Researcher: The target is a thioesterase from an unclassified Marinobacter, possibly one domain of it.
Target sequence: MNKIIGLSIPFAPRNNFSVEEVRPGYVRAKIRLKGNKNHFGSLYAGAYFLVAEIPGGVLTLFDLGPSYTPILKEMTLQFLQPANSDVTVEFTLDPETVAAILADADETGRAKFSLEGKLVDEEGNHVATSIAHYRVRKKGFKAEA
Starting binder, the first template: NNSLGGFGISEAQLDGMLQAAEVFIENYAKMSREELEMLERRLEELYEDLKENGYSEEYIQMVEELLARVRELLKANQ

Here is the predicted structure of the unmutated complex.
């Protein structure tokens, strides 16, 4: 069994994204300015999307469990000011919200939730806001006969 | 970033999930057995989804390696 050199480079590390901390209901992530600059030297707009998008998948790994499939339906960013440093974001999903998501998915086969992100630079400035809307599907759901 | 067909997450999110699983495993001294068992089950389902949807061997192999690490931790934490 052989890998071809260069074919297995993960997308996220290649884009200077890192998960800084993770536990059930919480993720903090960072995207580095280095490698993600526009020609003005500020953070490229696509990098804002990456650091806001990726943690949603992370939360679903730990919080929804194996019987549920998340689907990202929509994401919107509001750019508030240029970022001239690395940018971080934190997301939380409290246990009550998780329980409600799972109960809905168990009962009807589907649920939804949203994640709001505050993107901050190294000085603590609020550089962007993100909103991501998810659907959740229960795998193998069968309506009651 | 496009969602993967019936899988529901982007490739960037998949990469982030695998990075997060590795970060979580590397901090195993802070994890409960229940958390490790949850991660094992999620990785098992991810493995099956990747195989059934024809994902590259690299992703399947990464999940296999993560699963092996989680199972070793569960065995050691008996």
């Amino acid at each position: 069994m052989n890998k071809i050199i260069g074919l297995s480079i993960p997308f996220a590390p290649r884009n200077n994204f890192s998960v800084e901390e993770v536990r059930p209901g919480y993720v903090r992530a960072k995207i580095r300015l280095k490698g993600n600059k526009n020609h003005f030297g500020s953070l490229y707009a696509g990098a804002y999307f990456l650091v806001a998008e990726i943690p949603g998948g992370v939360l679903t790994l730990f919080d929804l469990g194996p019987s549920y499939t998340p689907i990202l339906k929509e994401m919107t960013l509001q750019f508030l000011q240029p970022a001239n440093s690395d940018v971080t974001v934190e997301f939380t999903l409290d246990p009550e919200t998780v329980a409600a998501i799972l109960a809905d998915a168990d009962e009807t086969g589907r649920a939804k939730f949203s994640l709001e992100g505050k993107l901050v630079d190294e000085e603590g400035n609020h550089v962007a806001t993100s909103i991501a809307h998810y659907r959740v599907r229960k795998k193998g759901f069968k309506a009651e006969a | 970033n496009n969602s993967l067909g019936g899988f529901g997450i982007s490739e960037a999110q998949l990469d982030g999930m695998l990075q997060a699983a590795e970060v979580f495993i590397e901090n195993y001294a802070k994890m409960s057995r229940e958390e490790l068992e949850m991660l094992e089950r999620r990785l098992e389902e991810l493995y099956e989804d990747l195989k059934e949807n024809g994902y590259s061997e690299e992703y399947i192999q990464m999940v296999e390696e993560l699963l092996a690490r989680v199972r070793e931790l569960l065995k050691a934490n008996q």

Modeller: Nothing here was measured in a laboratory; the structures are computed, and each effect is called from how a structure prediction model rates the interface.

Researcher: Take A20→D first. A20 is on the binder's helix 1 and packs against the target's V19 and V58. What does the edit do?

Modeller: It is expected to hurt badly, so the template stays as it is. The mutant has no reliably modelled pose, so D20's contacts can't be read. The likely reason is that a charged side chain is costly where a small nonpolar one sat between two valines.

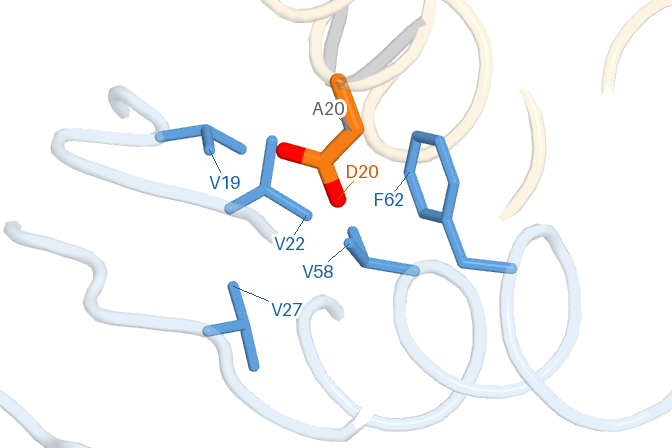
A20→D beside the target's V19, V22, V27, V58 and F62, laid onto the earlier pose, with the old side chain gray, the new one orange and the target blue. The close-ups each come from a single predicted structure, whose polar contacts are dashed; the discussion ignores those that don't recur across predictions.

Researcher: Now G8→Y + R42→N. G8, in the loop before helix 1, only grazes the target's P70, I71 and L72. R42, on helix 2, packs on L61 but sits near K139, another positive charge.

Modeller: This pair is expected to help, and both edits are carried into the template. Y8 makes only slight contact with T69. N42 hydrogen-bonds to the backbone of L61 and packs on P66. Removing the positive charge near K139 probably contributes, though the two edits are not tested apart. There is a cost too: E45 loses its salt bridge with K139.

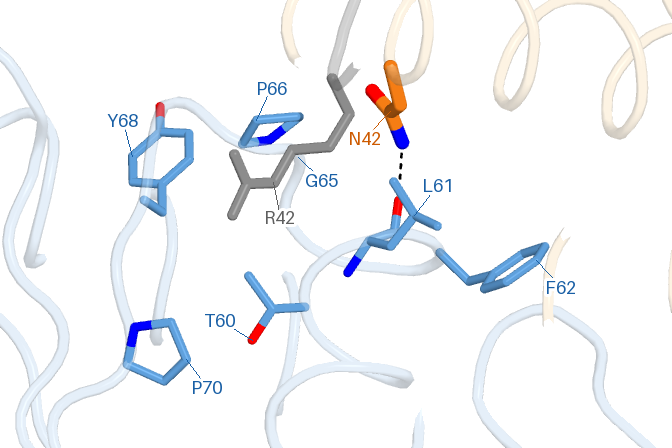
R42→N near the target's T60, L61, F62, G65, P66, Y68 and P70.

Researcher: What about Y8→Q + Q19→W + F24→L? Y8 grazes T69. On helix 1, Q19 packs on S18 and hydrogen-bonds to the backbone of V19, while F24 packs on V22, R23 and F62.

Modeller: Together they are expected to hurt, so the template is unchanged. The binder shifts in its pose. W19 now packs on I9, L50 and I54, L24 trades R23 for V58, and Q8 just brushes I71. One plausible cause is the loss of Q19's polar contact with V19, but the mutant can't say which edit matters most.

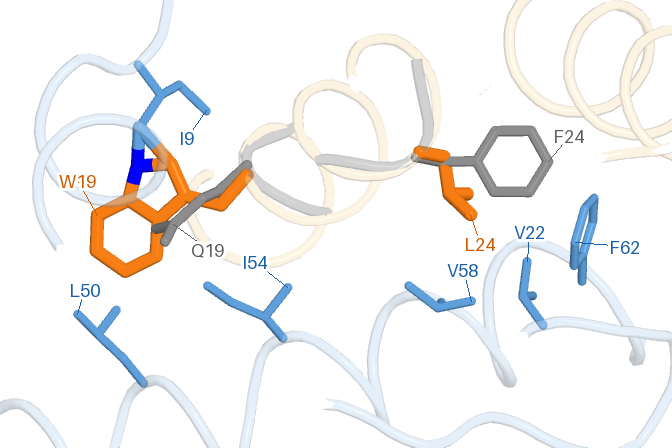
Q19→W and F24→L with the target's I9, V22, L50, I54, V58 and F62, the old binder laid onto the new pose.

Researcher: Consider M17→F + E45→P. M17, on helix 1, packs on G57 and L61. E45, on helix 2, packs on P66 and S67 and hydrogen-bonds to both the side chain and the backbone of S67.

Modeller: A large loss is predicted, and neither edit is kept. No dependable pose emerges, so the new contacts are unknown. Proline is a poor fit within a helix, which may be enough to upset helix 2, but M17→F could share the blame.

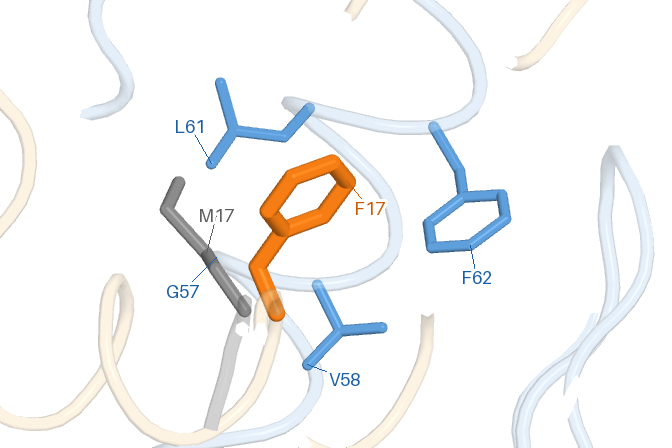
M17→F facing the target's G57, V58, L61 and F62.

Researcher: And L66→V alone? L66 is on helix 3 and has only marginal contact with the target's L7.

Modeller: Even so, the edit is expected to hurt, and the template stands. V66 has no lasting contact, and the pose moves: E11 loses a salt bridge with R14, Q19 its packing on S18 and F24 its packing on R23, while E45 regains its salt bridge with K139. The contacts don't explain why so small a trim would matter.

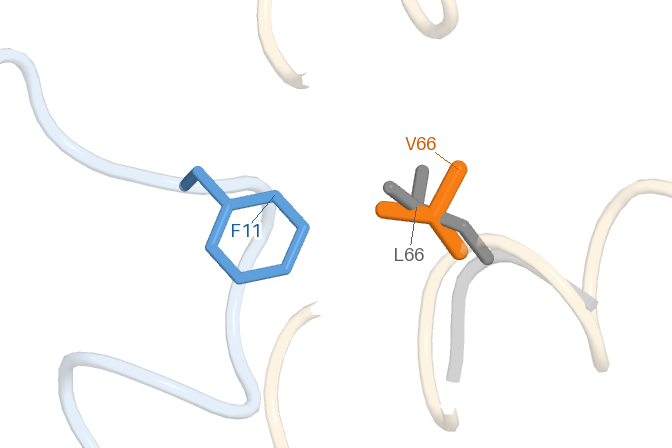
L66→V near the target's F11, the old binder laid onto the new pose.

Researcher: Next, E11→S + E45→Y. E11, at the start of helix 1, forms a salt bridge with R14. E45 has the P66 and S67 contacts already described.

Modeller: The pair is expected to make little difference, so the template is not updated. S11 has no steady contact. Y45 still packs on P66 but gives up S67. The pose shifts, and Q13 gains a hydrogen bond to the backbone of E53. Perhaps tyrosine's ring covers the proline well enough to offset what is lost.

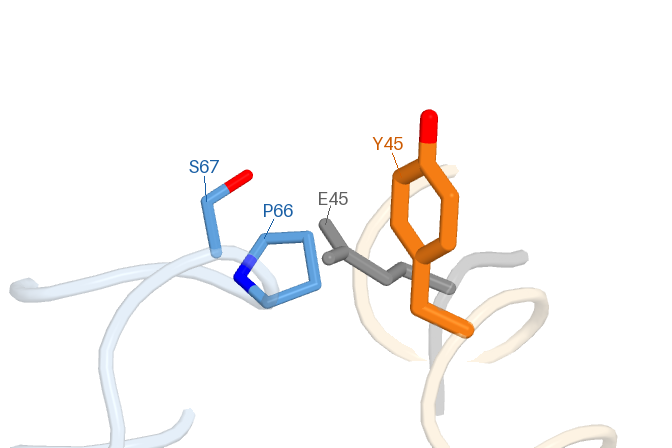
E45→Y against the target's P66 and S67.

Researcher: How does N42→H + E45→N + E65→R fare? N42 holds the backbone of L61 and packs on P66, and E45 holds S67. E65, on helix 3, packs on L7 and S8 and hydrogen-bonds to S8, through both its side chain and its backbone.

Modeller: Very poorly: the mutant is expected to hurt by a wide margin, and the template remains. With no trustworthy pose, none of the new contacts can be described. Three polar anchoring points change at once, which may be too much, but no single edit can be blamed.

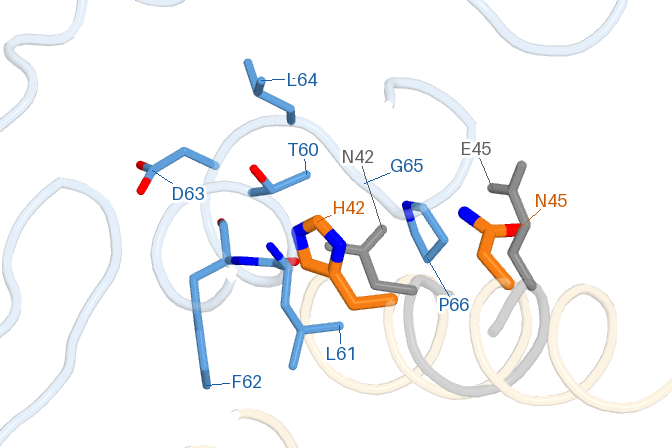
N42→H and E45→N by the target's T60, L61, F62, D63, L64, G65 and P66, laid onto the earlier pose.

Researcher: Try D15→V + V23→Y + E35→D. On helix 1, D15 packs on R14 and forms a salt bridge with it, and V23 packs on V22. E35, at the start of helix 2, packs on P24.

Modeller: That mutant is expected to hurt, and nothing is carried forward. V15 finds nonpolar neighbors in I9, F11 and A12, and Y23 packs on E21 and V22, but D35 merely grazes F62. The pose shifts, and Q19 loses both S18 and the backbone of V19. Aspartate is shorter than glutamate, which may be why P24 is no longer covered; how much that costs is unclear.

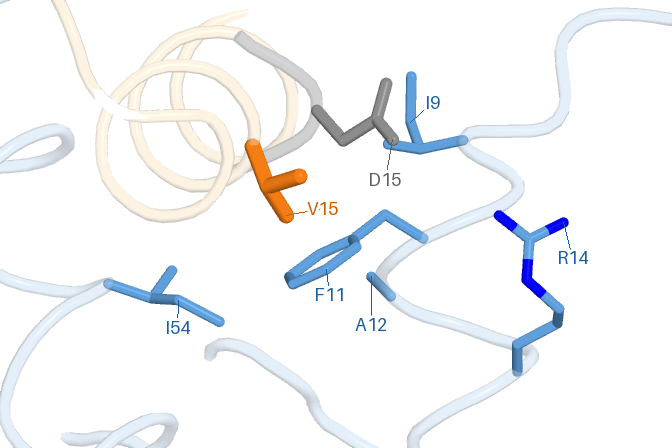
D15→V among the target's I9, F11, A12, R14 and I54.

Researcher: Then D15→F + E26→Y + N42→Y. D15 pairs with R14, E26 near the end of helix 1 barely reaches I5, and N42 holds the backbone of L61 and packs on P66.

Modeller: A severe loss is predicted, so the template doesn't change. The pose is too uncertain to read contacts from. Three large aromatic rings arrive together, and Y42 in particular may be too big for asparagine's place, but the edits are not separated.

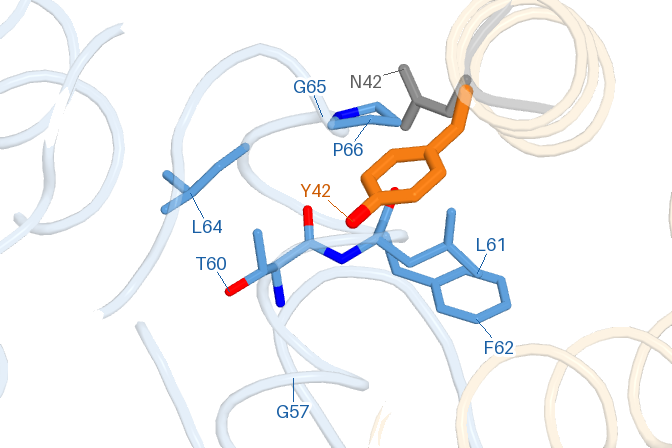
N42→Y near the target's G57, T60, L61, F62, L64, G65 and P66, laid onto the earlier pose.

Researcher: D15→K by itself would swap the salt bridge with R14 for a positive charge. Does that matter?

Modeller: Hardly at all, by prediction; the mutant is level with the template, which stays. K15 does sit near the like-charged R14, and E11 loses its own salt bridge there. In return, S10 hydrogen-bonds to E53, and Q13 hydrogen-bonds to the backbone of E53 and packs on G57. Those gains may balance the repulsion.

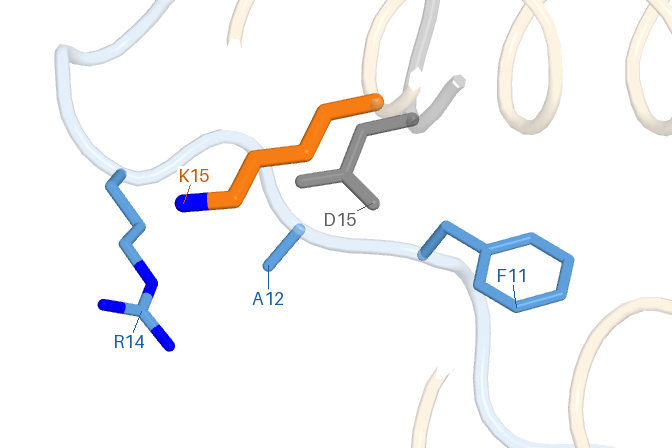
D15→K close to the target's F11, A12 and R14.

Researcher: M31→H is another single edit. M31 lies in the loop between helices 1 and 2 and only skims V22.

Modeller: It is expected to help greatly, and H31 joins the template. Its own contacts remain light, touching V22 and R23. Elsewhere, Q13 gains a hydrogen bond to the backbone of E53 and packing on G57. These changes look too modest to account for so large an effect, so the cause stays open.

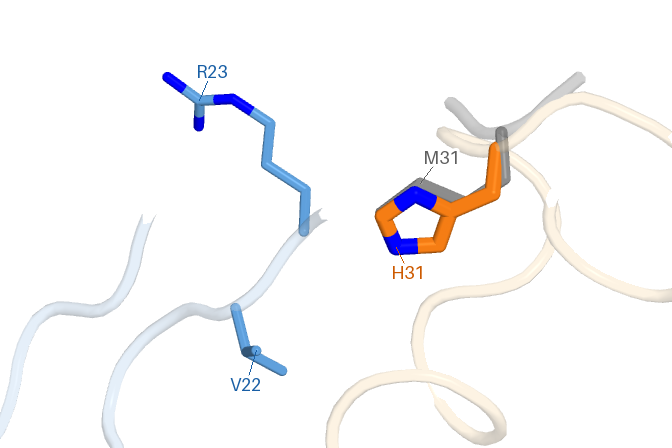
M31→H beside the target's V22 and R23.

Researcher: With that template, what does Y8→T do? Y8 now packs on T69 and I71.

Modeller: Next to nothing is expected to change, and Y8 is retained. T8 has no steady contact, and D15 loses its packing on R14. The tyrosine's contacts are probably peripheral, since the smaller residue gives them up at no clear cost.

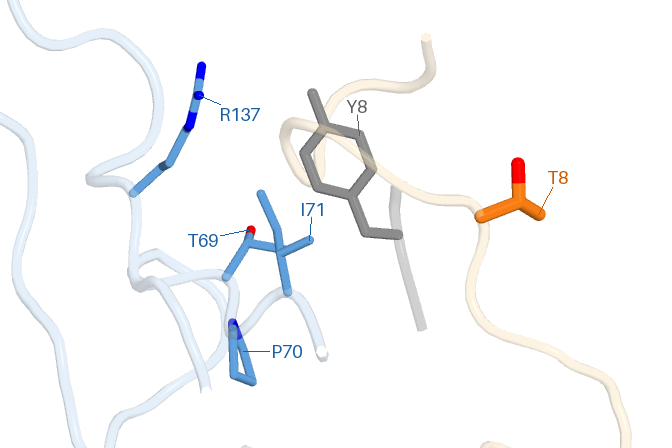
Y8→T near the target's T69, P70, I71 and R137.

Researcher: Look at L4→M + D15→E + A20→V. L4, near the binder's start, grazes I71 and R137. D15 pairs with R14, and A20 is packed among V19, V22, V58 and F62.

Modeller: This mutant is expected to hurt badly, leaving the template alone. Its pose can't be relied on, so there are no new contacts to report. Valine's extra bulk may not fit where alanine is already surrounded, though the other two edits can't be ruled out.

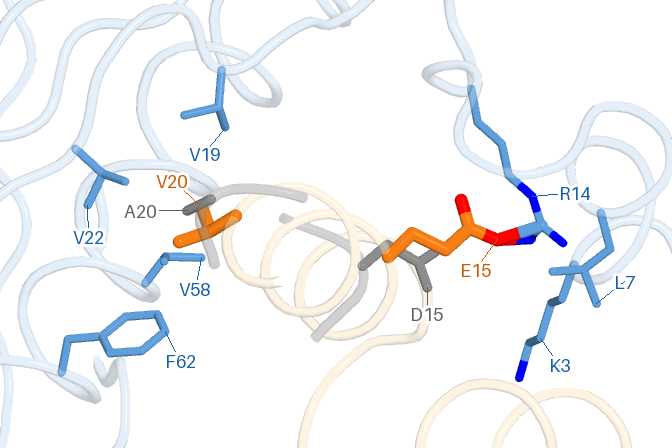
A20→V and D15→E with the target's K3, L7, R14, V19, V22, V58 and F62.

Researcher: E26→K + D49→L + M62→Q comes next. E26 now has no steady contact. D49, late in helix 2, forms a salt bridge with K139, and M62 on helix 3 packs on I9 and F11.

Modeller: The trio is expected to help, and all three edits enter the template. K26 and Q62 have no lasting contact. L49 packs on P66 and K139, L46 also reaches P66, and M17 adds T60. A nonpolar side chain probably suits the proline, a gain that may outweigh the lost salt bridge, but D49→L is not isolated from its companions.

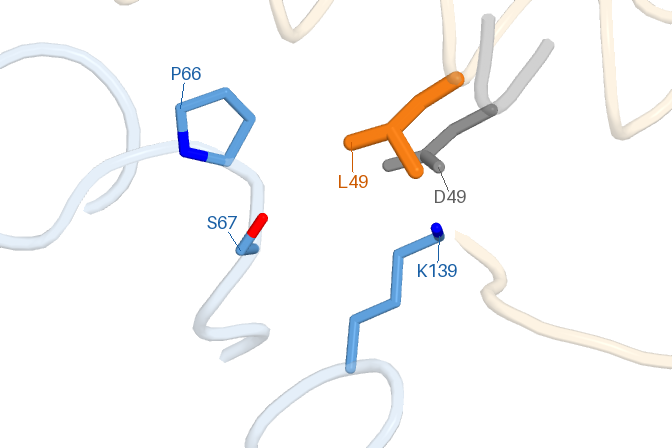
D49→L alongside the target's P66, S67 and K139.

Researcher: On this template, D15 packs on P10 and A12 and hydrogen-bonds to the backbone of F11 and A12. L46, on helix 2, packs on P66. What of D15→K + L46→M?

Modeller: The double mutant is expected to hurt, so both old residues stay. K15 again sits near R14, M46 keeps P66, and Q13 trades its packing on G57 for a hydrogen bond to the backbone of E53. D15→K was neutral alone on an earlier template, so the contacts don't settle whether L46→M or the changed setting is responsible.

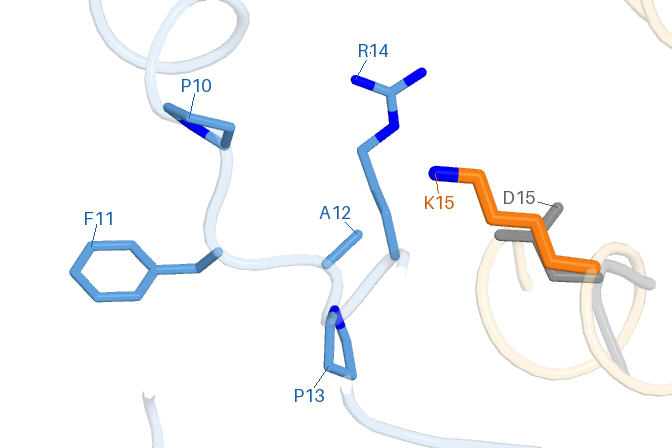
D15→K near the target's P10, F11, A12, P13 and R14.

Researcher: How about A12→D + Y59→F + R69→Q? A12, early in helix 1, packs on F11 and I54. The other two, on helix 3, have no steady contact.

Modeller: No real change is expected, and the template is kept. D12 forms a salt bridge with R14, hydrogen-bonds to N15 and still packs on I54. F59 just touches R14, and Q69 touches nothing steadily. The new charge pairing may make up for the lost packing on F11.

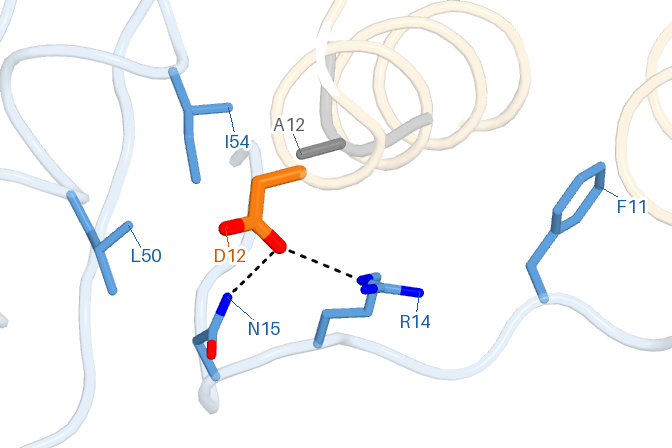
A12→D by the target's F11, R14, N15, L50 and I54.

Researcher: And L39→V + E45→D? L39, on helix 2, packs on L61 and F62, while E45 packs on P66 and S67 and hydrogen-bonds to S67.

Modeller: Expect this one to hurt; neither edit is adopted. V39 keeps F62 but loses L61, D45 keeps P66 but loses S67, and A12 no longer packs on I54. Both new side chains are shorter, which probably explains the reduced reach, but their shares of the loss are unknown.

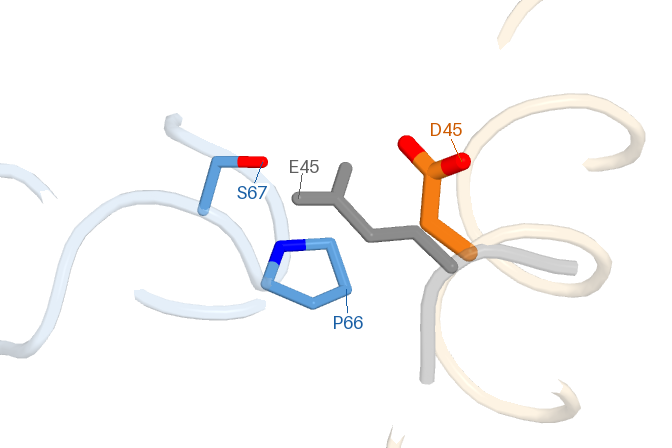
E45→D against the target's P66 and S67.

Researcher: M17→A + V23→P + F24→M changes three helix 1 residues. M17 packs on G57, T60 and L61, V23 on V19 and V22, and F24 on V22, R23 and F62.

Modeller: A heavy loss is predicted, and the template holds. A17 keeps only L61, P23 makes faint contact with V19 and V22, and M24 loses R23. Swapping methionine for alanine removes much of the nonpolar surface, a likely part of the problem, but proline inside a helix is also suspect.

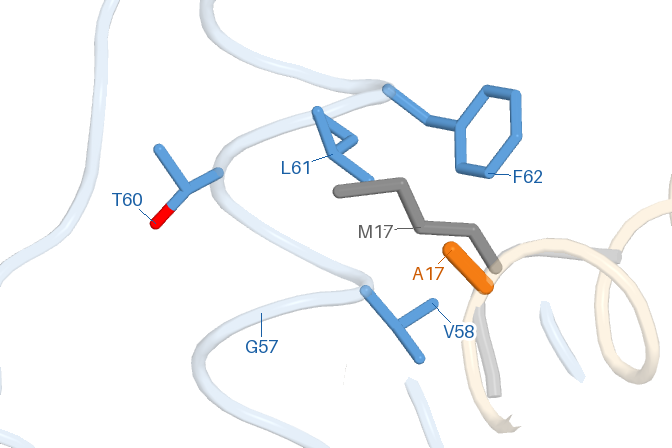
M17→A facing the target's G57, V58, T60, L61 and F62.

Researcher: Consider N1→H + A12→D + D15→G. N1 has no steady contact, A12 packs on F11 and I54, and D15 packs on P10 and A12 and holds the backbone of F11 and A12.

Modeller: The mutant is expected to perform about as well as the template, which is kept. H1 and G15 have no steady contact, and D12 packs on I54. Q13 gains a hydrogen bond to the backbone of E53, while Q19 loses one to the backbone of F17. This edge of the interface seems forgiving, perhaps because neighboring residues compensate.

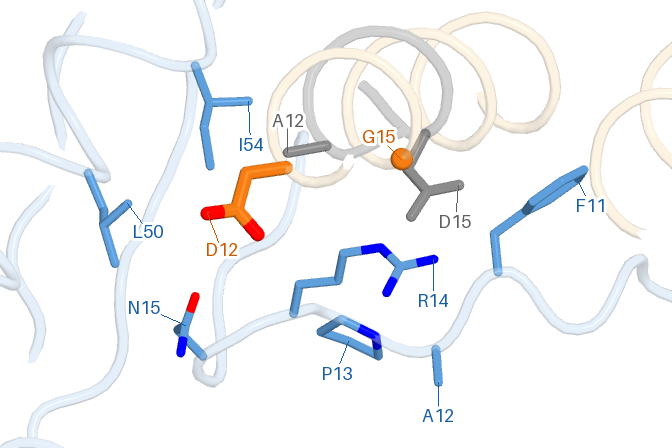
A12→D and D15→G near the target's F11, A12, P13, R14, N15, L50 and I54.

Researcher: Which design stands as the overall best?

Modeller: The current template, carrying G8→Y, R42→N, M31→H, E26→K, D49→L and M62→Q. It is predicted to be far better than the start, with a confidently modelled interface.
Final binder: NNSLGGFYISEAQLDGMLQAAEVFIKNYAKHSREELEMLERNLEELYELLKENGYSEEYIQQVEELLARVRELLKANQ

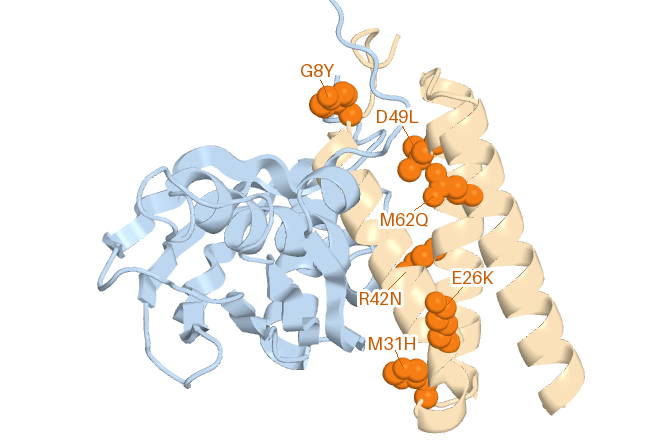
The whole final complex, target pale blue and binder pale orange, with the side chains that differ from the start as orange spheres.

Researcher: So what does this target want from a binder?

Modeller: The predictions favor a nonpolar face on helix 1. M17, A20, V23 and F24 cover the target's V19, V22, V58, L61 and F62. Position 20 should stay small and uncharged: aspartate alone is very damaging, and valine appears in a mutant that fares just as badly. Keep the larger nonpolar side chains at 17 and 24, though their replacements were only tried in groups. Q19 adds polar contacts with the backbone of F17 and V19.

On helix 2, L39 belongs against L61 and F62, and L46 and L49 against P66. N42 suits the backbone of L61, and E45 reaches S67, though tyrosine at 45 was tolerated alongside another edit. Near K139, avoid adding positive charge; E52 forms a salt bridge with it in the final model.

Histidine at 31 has the clearest support, as a large predicted gain from a single edit, even though its contacts don't explain it. L66 is worth keeping for a similar reason: trimming it alone is expected to hurt.

Positions 8, 12 and 15 look more forgiving. Threonine at 8 is neutral alone, aspartate at 12 is neutral in two groups, and 15 accepts lysine alone on one template and glycine in a group. That is not a free pass, since other changes at 15 occur in losing groups. Finally, keep proline out of the helices: both mutants that introduce it are expected to do far worse, although neither tests it alone.